The surface this nanobody covers on the large ribosomal subunit protein uL22 is mostly helical, a mix of charged, polar and small residues bordered by loops and a little strand.

Target sequence: MEAICKLRYQRYGRRKVGQLLDQIRGKSLFQAEQILANIPMKATELVNDAVRSAGANLSVKLGKKLDLKTVWVTTAYADQGPMKMLRRVQPGPQGRAMPFKRKMCHITVAVSDIKGGAGK

Starting nanobody: QVQLVESGGALVQPGGSLRLSCAASGRGFSDYEMRWYRQAPGKEREWVAYISWSGDRTLYEDSVKGRFTISRDDARNTVYLQMNSLKPEDTAVYYCAAVRQEGVSLESYWGQGTQVTVSS

The predicted pose of the binder on its target:
């Protein structure tokens, strides 16, 4: 049985989130939590929330509580989200606004009670 | 262990607002992260909103971002979903869920759901 969590339009760069997802792919949810607990990044909270959400979705499908040591991250990736380059504003008198570029990504995490369930 | 009862579902016009409540009975509400899911006719149940056990982190599915707000009141063992600017595509049965990790287990509990209908 497999369950998925997709989080779209997250205000994080794909590269940073992808690096975190690479480290947990193929791990049990218990191992993934331990790995993420040792990485003090803001994006780690987002990845942890996504993994937990996929686990909650699996628990619903199975109708039972989960043993985190026997539930596995089978899919974990991030895609580049839409990004608009804000126009630069020529510097002017004091009080000018400075536009900035916002990076976004979409995160997909799937989990299964079968090790190696749905591969990449 | 924890029982959840949703309430507040109703028929509303497009553009209207509605506040859903999810009352929890049982121990340890403050240890649970709380989530809202919804299921439209003929579709799979989808995640809508998340609030951490401490209440300091929230996440939203993209289509409800900026319109819906999840909050919790630990003194009343209740989680809320404030839904503004409602659209016909928000029509669904809304479910709350309580999730926590206990050792190596992920426990989840679900309510029976409350019907929200958005139509003229």
């Amino acid at each position: 049985m497999e369950a998925i969590c997709k989080l779209r339009y997250q205000r994080y760069g794909r590269r940073k989130v992808g690096q975190l997802l690479d480290q947990i792919r193929g791990k049990s949810l218990f191992q993934a939590e331990q790995i993420l607990a040792n990485i003090p990044m803001k994006a780690t909270e987002l990845v942890n929330d996504a993994v937990r959400s996929a686990g909650a979705n699996l628990s619903v499908k199975l109708g039972k509580k989960l043993d985190l040591k026997t539930v596995w991250v089978t899919t974990a990736y991030a895609d580049q989200g839409p990004m608009k380059m804000l126009r630069r504003v020529q510097p002017g008198p004091q009080g000018r606004a400075m536009p900035f570029k916002r990076k976004m990504c979409h995160i997909t995490v799937a989990v299964s009670d079968i090790k190696g369930g749905a591969g990449k | 262990q924890v029982q959840l009862v949703e309430s507040g579902g109703a028929l509303v016009q497009p553009g209207g607002s509605l506040r859903l409540s999810c009352a929890a009975s049982g121990r340890g509400f403050s240890d649970y992260e709380m989530r809202w899911y919804r299921q439209a006719p003929g579709k799979e149940r989808e995640w809508v909103a998340y609030i951490s056990w401490s209440g300091d982190r929230t996440l939203y599915e993209d289509s409800v971002k900026g319109r819906f707000t999840i909050s919790r009141d630990d003194a009343r063992n209740t989680v809320y979903l404030q839904m503004n600017s409602l659209k016909p595509e928000d029509t669904a049965v809304y479910y709350c869920a309580a999730v926590r990790q206990e050792g190596v287990s992920l426990e989840s509990y679900w309510g029976q759901g409350t019907q929200v209908t958005v139509s003229s």

Residues are numbered sequentially along each chain, not by an antibody scheme. All structures and outcomes here come from a model that predicts the complex and scores its interface, not from laboratory measurements.

At the start, the binder's CDR1 and CDR2 face the target's Asp49, Arg52 and Ser53, while CDR3 forms backbone hydrogen bonds with the target's Leu66 and Leu68.

## Variant 1: positions 104 and 107

The binder changes from valine 104 to leucine and glutamate 107 to aspartate. Val104 rests against the target's Phe30 and Lys69, while Glu107 only grazes its Lys65.

The variant ranks better than the start, and both changes are kept. Leu104 has the same partners as valine, and Asp107 forms a salt bridge with Lys65. The shorter acid may position its charge better, but neither change is tested alone.

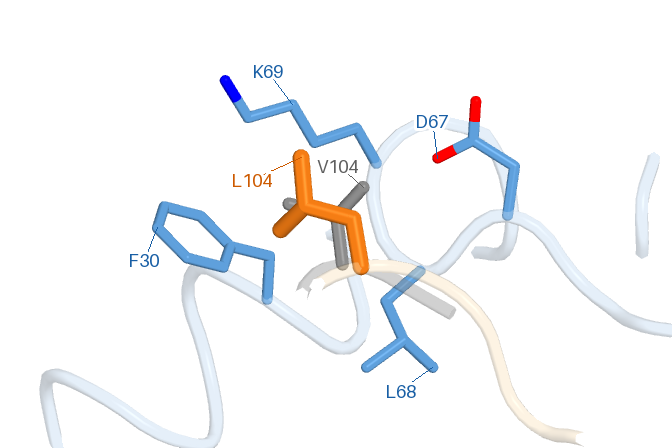
Valine 104 to leucine, with the old side chain gray, the new one orange and target Phe30, Leu68 and Lys69 blue. These views use one predicted model apiece and draw its polar contacts as dashes; some don't hold up in repeat predictions, and the text doesn't count them.

## Variant 2: position 105

The change is serine 105 to leucine in CDR3, where the serine brushes the target's Lys65 and Leu66.

This comes out behind the best design so far in the prediction. Leu105 meets the target's Asp67, and binder Leu106 loses contact with target Arg52. A greasy group beside an acid may be poor compensation.

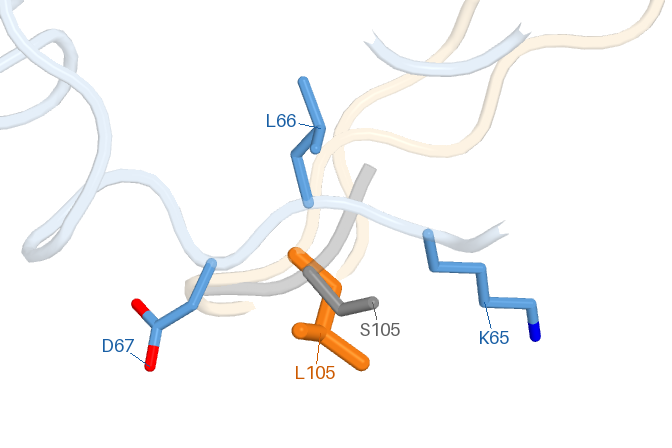
Serine 105 to leucine beside target Lys65, Leu66 and Asp67.

## Variant 3: positions 50 and 107

Two binder changes come together, tyrosine 50 to phenylalanine and aspartate 107 to serine. Tyr50 lies against target Asp49, and Asp107 pairs with target Lys65.

The variant is predicted to bind far more weakly, and the model cannot place it reliably. Losing the hydroxyl, the charge or both could be responsible.

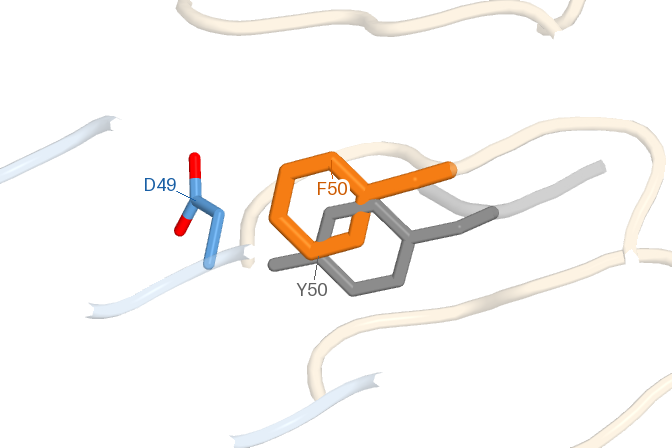
Tyrosine 50 to phenylalanine near target Asp49.

## Variant 4: position 33

In CDR1, glutamate 33 to aspartate shortens a side chain that forms a salt bridge with the target's Arg52.

It ranks worse, with no dependable structure to inspect. Since the charge is unchanged, glutamate's extra reach probably matters.

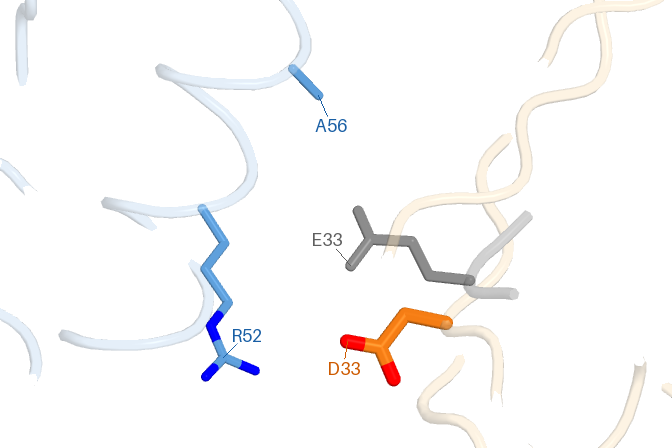
Glutamate 33 to aspartate near target Arg52 and Ala56.

## Variant 5: positions 100 and 107

CDR3 receives arginine 100 to tyrosine and aspartate 107 to glutamate. Arg100 has no consistent partner, while Asp107 pairs with target Lys65.

The result is inferior by the score. Tyr100 skims the target's Arg52, and Glu107 retains the salt bridge, so the contacts do not explain the setback.

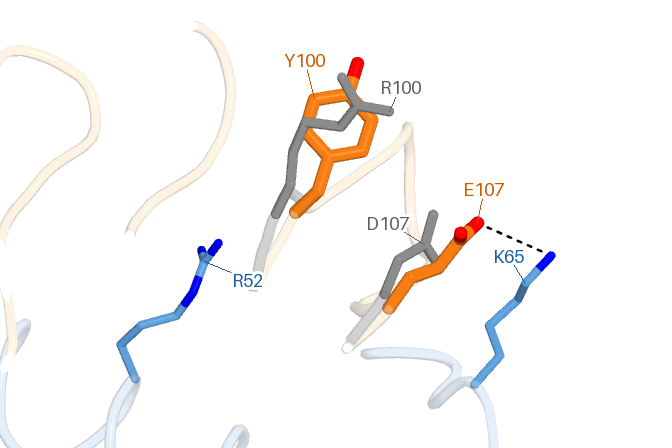
Arginine 100 to tyrosine and aspartate 107 to glutamate, with target Arg52 and Lys65.

## Variant 6: position 104

Next comes leucine 104 to threonine in the binder. The leucine touches the target's Phe30 and Lys69, and its backbone hydrogen-bonds to Leu68.

The change is predicted to stabilize the complex and is carried forward. Thr104 preserves those interactions, and binder Leu106 regains a contact with target Leu68 that was lost in variant 1. A more compact side chain may let its neighbour settle closer.

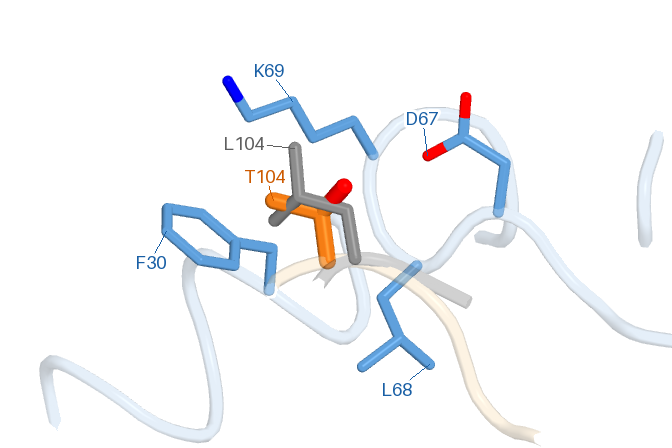
Leucine 104 to threonine among target Phe30, Leu68 and Lys69.

## Variant 7: positions 106 and 109

This variant combines leucine 106 to isoleucine with tyrosine 109 to glutamine in CDR3. Leu106 nestles among the target's Arg52, Gly55, Leu66 and Leu68, whereas Tyr109 just reaches its Lys65.

It ranks far worse. Ile106 loses side-chain contact with Arg52 and Leu66, and Gln109 finds no lasting partner. Isoleucine branches nearer the backbone and may fill the hollow poorly, although the second change could contribute.

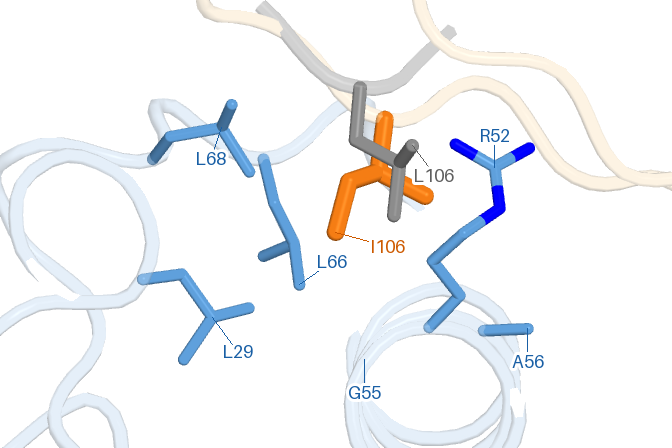
Leucine 106 to isoleucine among target Arg52, Gly55, Leu66 and Leu68.

## Variant 8: positions 50 and 105

The binder changes are tyrosine 50 to histidine and serine 105 to tryptophan. In the best design so far, Tyr50 hydrogen-bonds to target Asp49, and Ser105 to the backbone of target Leu66.

The prediction puts this variant far behind. Both bonds disappear: His50 hardly reaches the target's Ser53, and Trp105 spreads over its Lys65, Leu66 and Asp67. Histidine may be too short for Asp49, but the two effects cannot be separated.

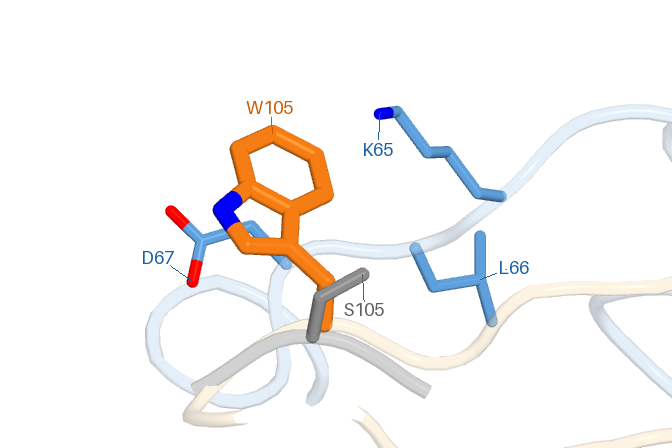
Serine 105 to tryptophan beside target Lys65, Leu66 and Asp67.

## Variant 9: position 105

Serine 105 to tyrosine replaces the binder side chain that hydrogen-bonds to the backbone of target Leu66.

The variant ranks about level, and serine stays. Tyr105 lies along the target's Leu66 and Asp67, so added surface contact may offset the missing bond.

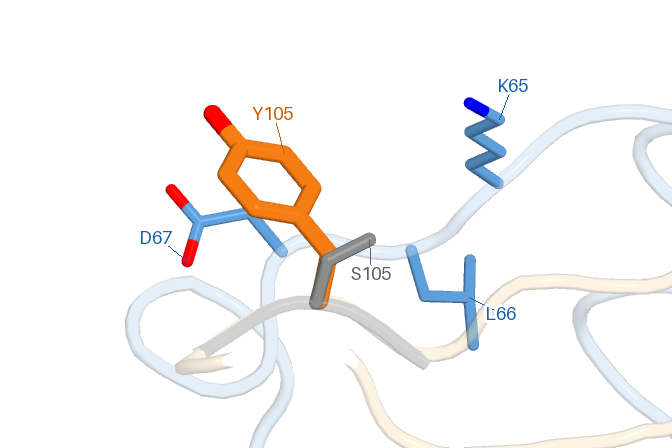
Serine 105 to tyrosine beside target Lys65, Leu66 and Asp67.

## Variant 10: positions 35 and 99

Here the binder carries arginine 35 to asparagine and valine 99 to glutamate. Arg35 hydrogen-bonds to the target's Ser53 and leans on its Ala56, while Val99 makes no regular contact.

The pair is predicted to destabilize the complex greatly, leaving its arrangement uncertain. Asparagine may lack the necessary reach, and the new acid could add a cost of its own.

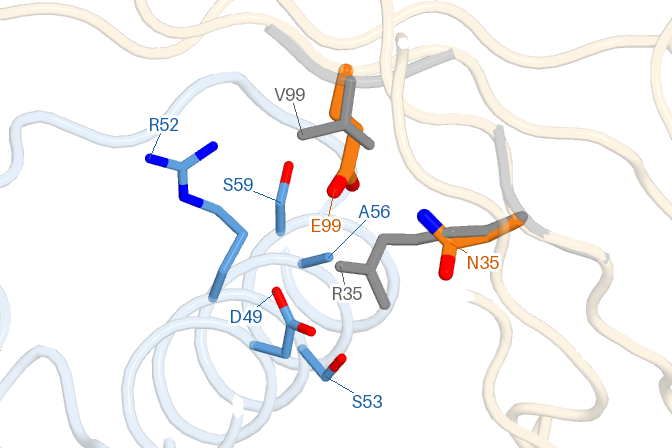
Arginine 35 to asparagine and valine 99 to glutamate, overlaid on the earlier pose near target Arg52, Ser53 and Ala56.

## Variant 11: position 104

Threonine 104 to glycine removes the binder side chain that touches target Phe30 and Lys69.

Predicted binding is weaker. The backbone bond to target Leu68 survives, but the side-chain contacts go, as does binder Leu106's contact with Leu68. Glycine probably leaves a gap and loosens the loop.

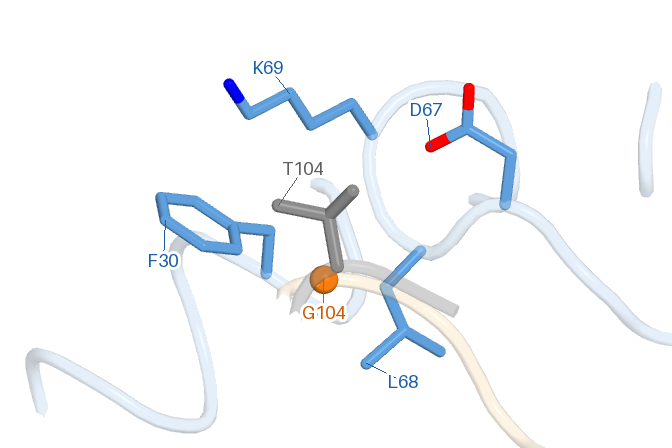
Threonine 104 to glycine among target Phe30, Leu68 and Lys69.

## Variant 12: position 106

Leucine 106 to histidine alters the binder residue surrounded by target Arg52, Gly55, Leu66 and Leu68.

By the score it is far inferior, and no trustworthy placement emerges. A flat, polar ring likely suits this largely nonpolar hollow poorly.

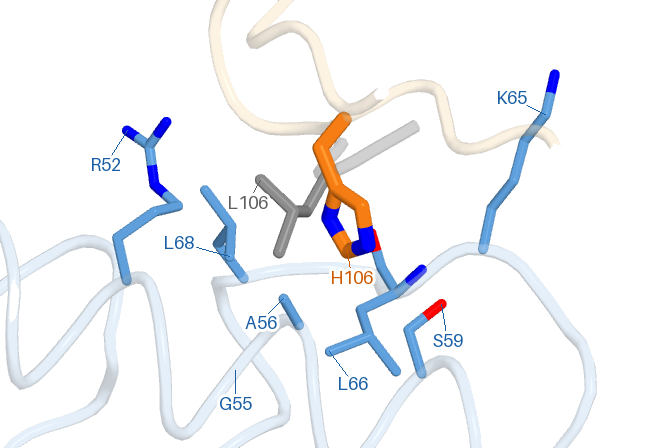
Leucine 106 to histidine, overlaid on the earlier pose among target Arg52, Gly55, Leu66 and Leu68.

## Variant 13: position 35

The sole change is arginine 35 to glutamine, at the binder's contact with target Ser53 and Ala56.

This ranks far worse, and its contacts cannot be read with confidence. Glutamine can also donate hydrogen bonds, which suggests that arginine's length or charge is what counts.

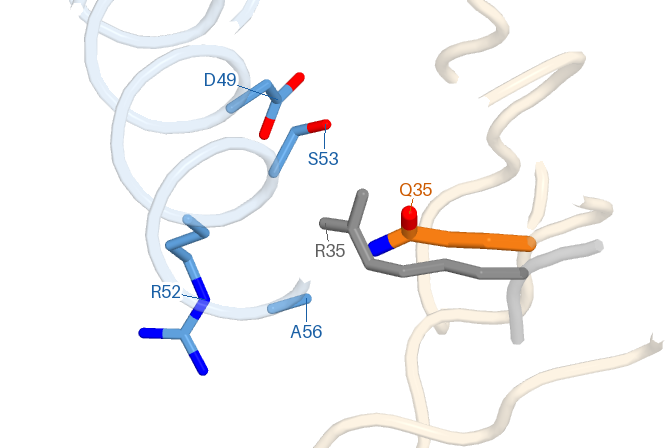
Arginine 35 to glutamine near target Asp49, Ser53 and Ala56.

## Variant 14: position 33

Glutamate 33 to tryptophan puts a large ring where the binder has a salt bridge to target Arg52.

The variant falls far behind in the prediction, without a well-defined binding position. Tryptophan can stack against arginine, but here the lost charge or added bulk apparently outweighs that possibility.

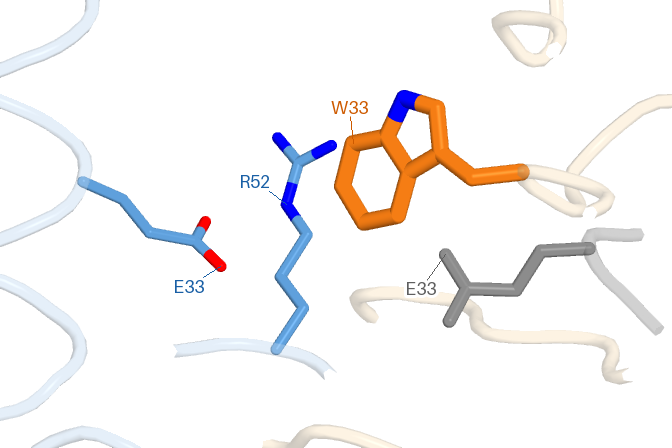
Binder glutamate 33 to tryptophan near the target's own Glu33 and Arg52.

## Variant 15: positions 33 and 35

CDR1 takes glutamate 33 to aspartate and arginine 35 to methionine. Glu33 pairs with and lies against target Arg52, while Arg35 engages target Ser53 and Ala56.

Binding is predicted to be much weaker. Asp33 keeps the salt bridge without the close fit. Met35 touches Arg52, Ser53 and Ala56 but makes no hydrogen bond, and binder Gln101 loses its bonds to the target's Glu33 and Arg52. Nonpolar contact seems a poor substitute for this polar network.

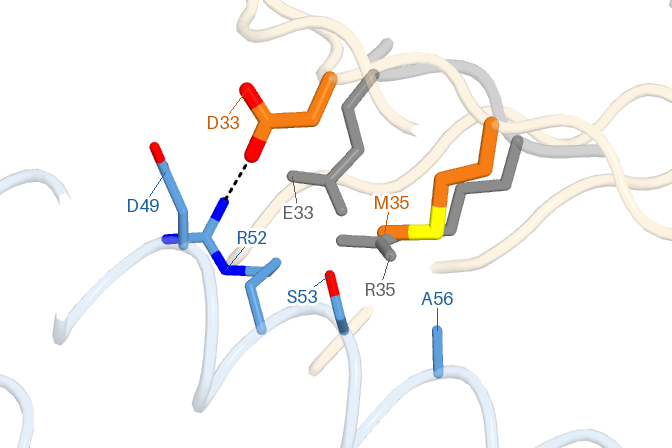
Glutamate 33 to aspartate and arginine 35 to methionine near target Arg52, Ser53 and Ala56.

## Variant 16: position 31

Aspartate 31 to threonine changes a CDR1 residue with no persistent target contact.

The variant is predicted to bind more tightly and becomes the best design so far. Thr31 has no steady partner either, so the contacts offer no explanation. An indirect effect on loop shape or charge is possible.

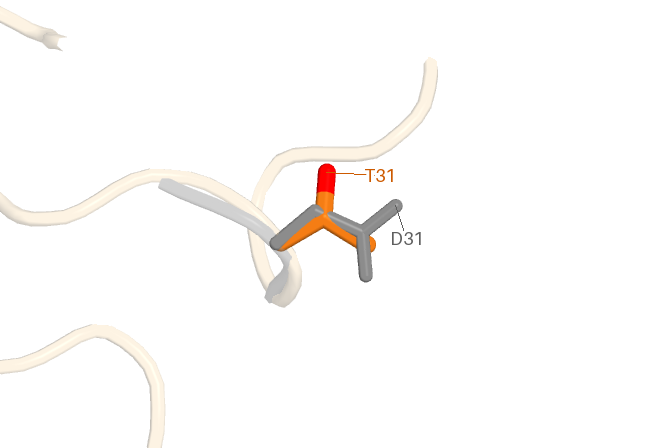
Aspartate 31 to threonine, with no target residue close enough to draw.

## Variant 17: positions 57 and 108

Arginine 57 to glutamate accompanies serine 108 to glutamate in the binder. Arg57 touches target Glu45 and forms a salt bridge with target Asp49, while Ser108 hydrogen-bonds to target Ser59.

The combination ranks far worse, and the model is unsure where it sits. Repulsion between Glu57 and the target's acids is plausible, though Glu108 may also interfere.

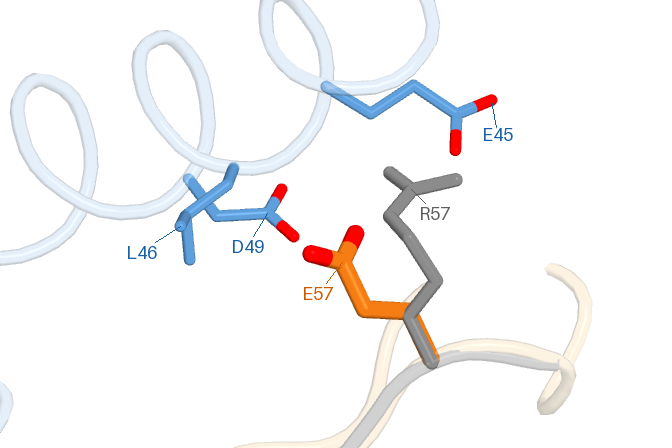
Arginine 57 to glutamate, overlaid on the earlier pose near target Glu45, Leu46 and Asp49.

## Variant 18: position 50

Tyrosine 50 to asparagine shrinks the CDR2 residue that touches and hydrogen-bonds to target Asp49.

The score judges it far inferior. Asn50 has no stable contact, and binder Glu33, Arg35 and Arg57 each lose some packing, despite new contacts with the target's Ala56 and Asn57. Tyrosine probably both reaches Asp49 and supports its neighbours.

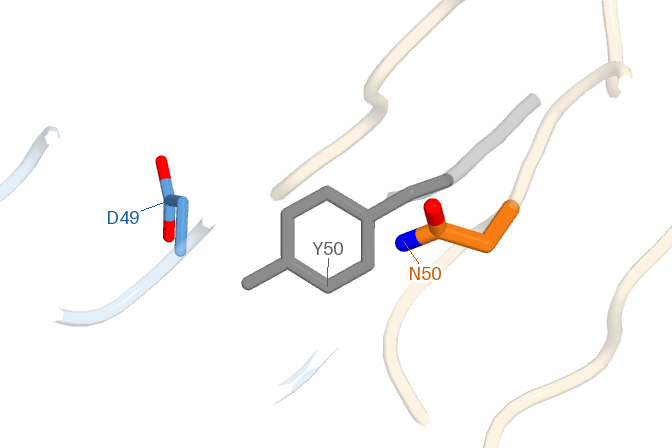
Tyrosine 50 to asparagine near target Asp49.

## Variant 19: positions 104 and 106

The CDR3 changes are threonine 104 to glutamate and leucine 106 to tyrosine. Thr104 meets target Phe30 and Lys69, and Leu106 fills the hollow by target Gly55.

The variant comes out far behind in the prediction. Both positions keep their partners, and Glu104 adds a salt bridge to Lys69. However, binder Ser105 loses its bond to target Leu66, and binder Glu33 its close fit against target Arg52. The larger ring may displace its surroundings, though neither change is isolated.

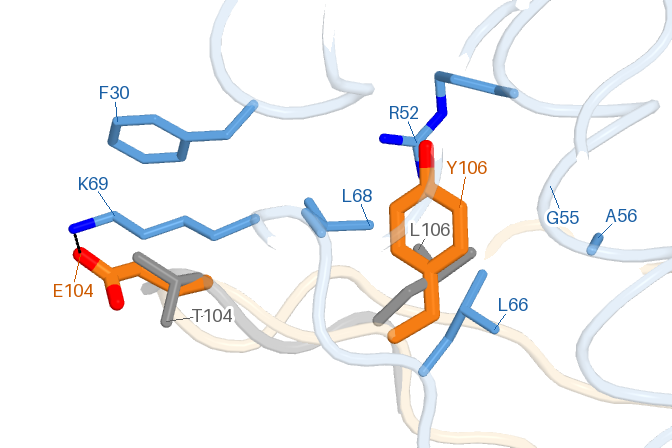
Threonine 104 to glutamate and leucine 106 to tyrosine among target Phe30, Arg52, Gly55 and Lys69.

## What the predictions favor

The best design overall is variant 16: QVQLVESGGALVQPGGSLRLSCAASGRGFSTYEMRWYRQAPGKEREWVAYISWSGDRTLYEDSVKGRFTISRDDARNTVYLQMNSLKPEDTAVYYCAAVRQEGTSLDSYWGQGTQVTVSS

Relative to the start, it carries aspartate 31 to threonine, valine 104 to threonine and glutamate 107 to aspartate. It ranks far better than the starting nanobody, and its interface is predicted with moderate confidence.

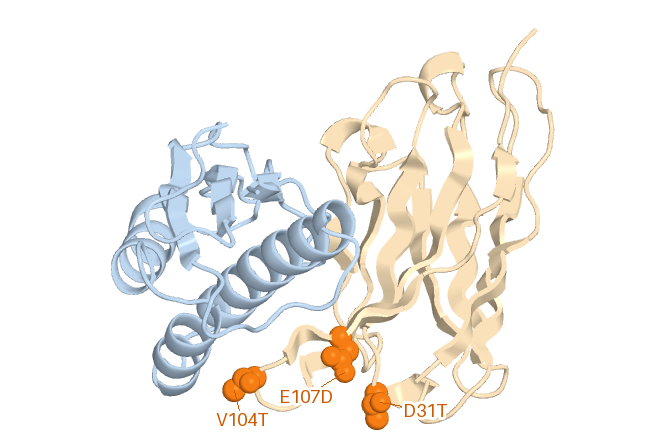
The final complex, with the target pale blue, the binder pale orange and the changed side chains as orange spheres.

Against the target's helical face, the predictions favor long side chains with matching polar ends. Binder Glu33 pairs with target Arg52, binder Arg35 reaches target Ser53, and binder Tyr50 and Arg57 hold target Asp49. The binder's framework extends the interface, with Tyr37 and Trp110 against target Val60.

Along the target's loop, they favor backbone pairing by CDR3, with leucine at binder position 106 and a compact side chain, threonine, at 104. Aspartate at 107 and threonine at 31 also belong to the preferred design, though the first is never tested alone and the second has no evident partner. Position 105 accepts serine or tyrosine better than leucine.

The predictions argue against shortening binder residues 33, 35 or 50, putting tryptophan at 33, replacing Leu106 or stripping position 104 to glycine. An acid facing the target's Glu45 and Asp49 is probably also best avoided.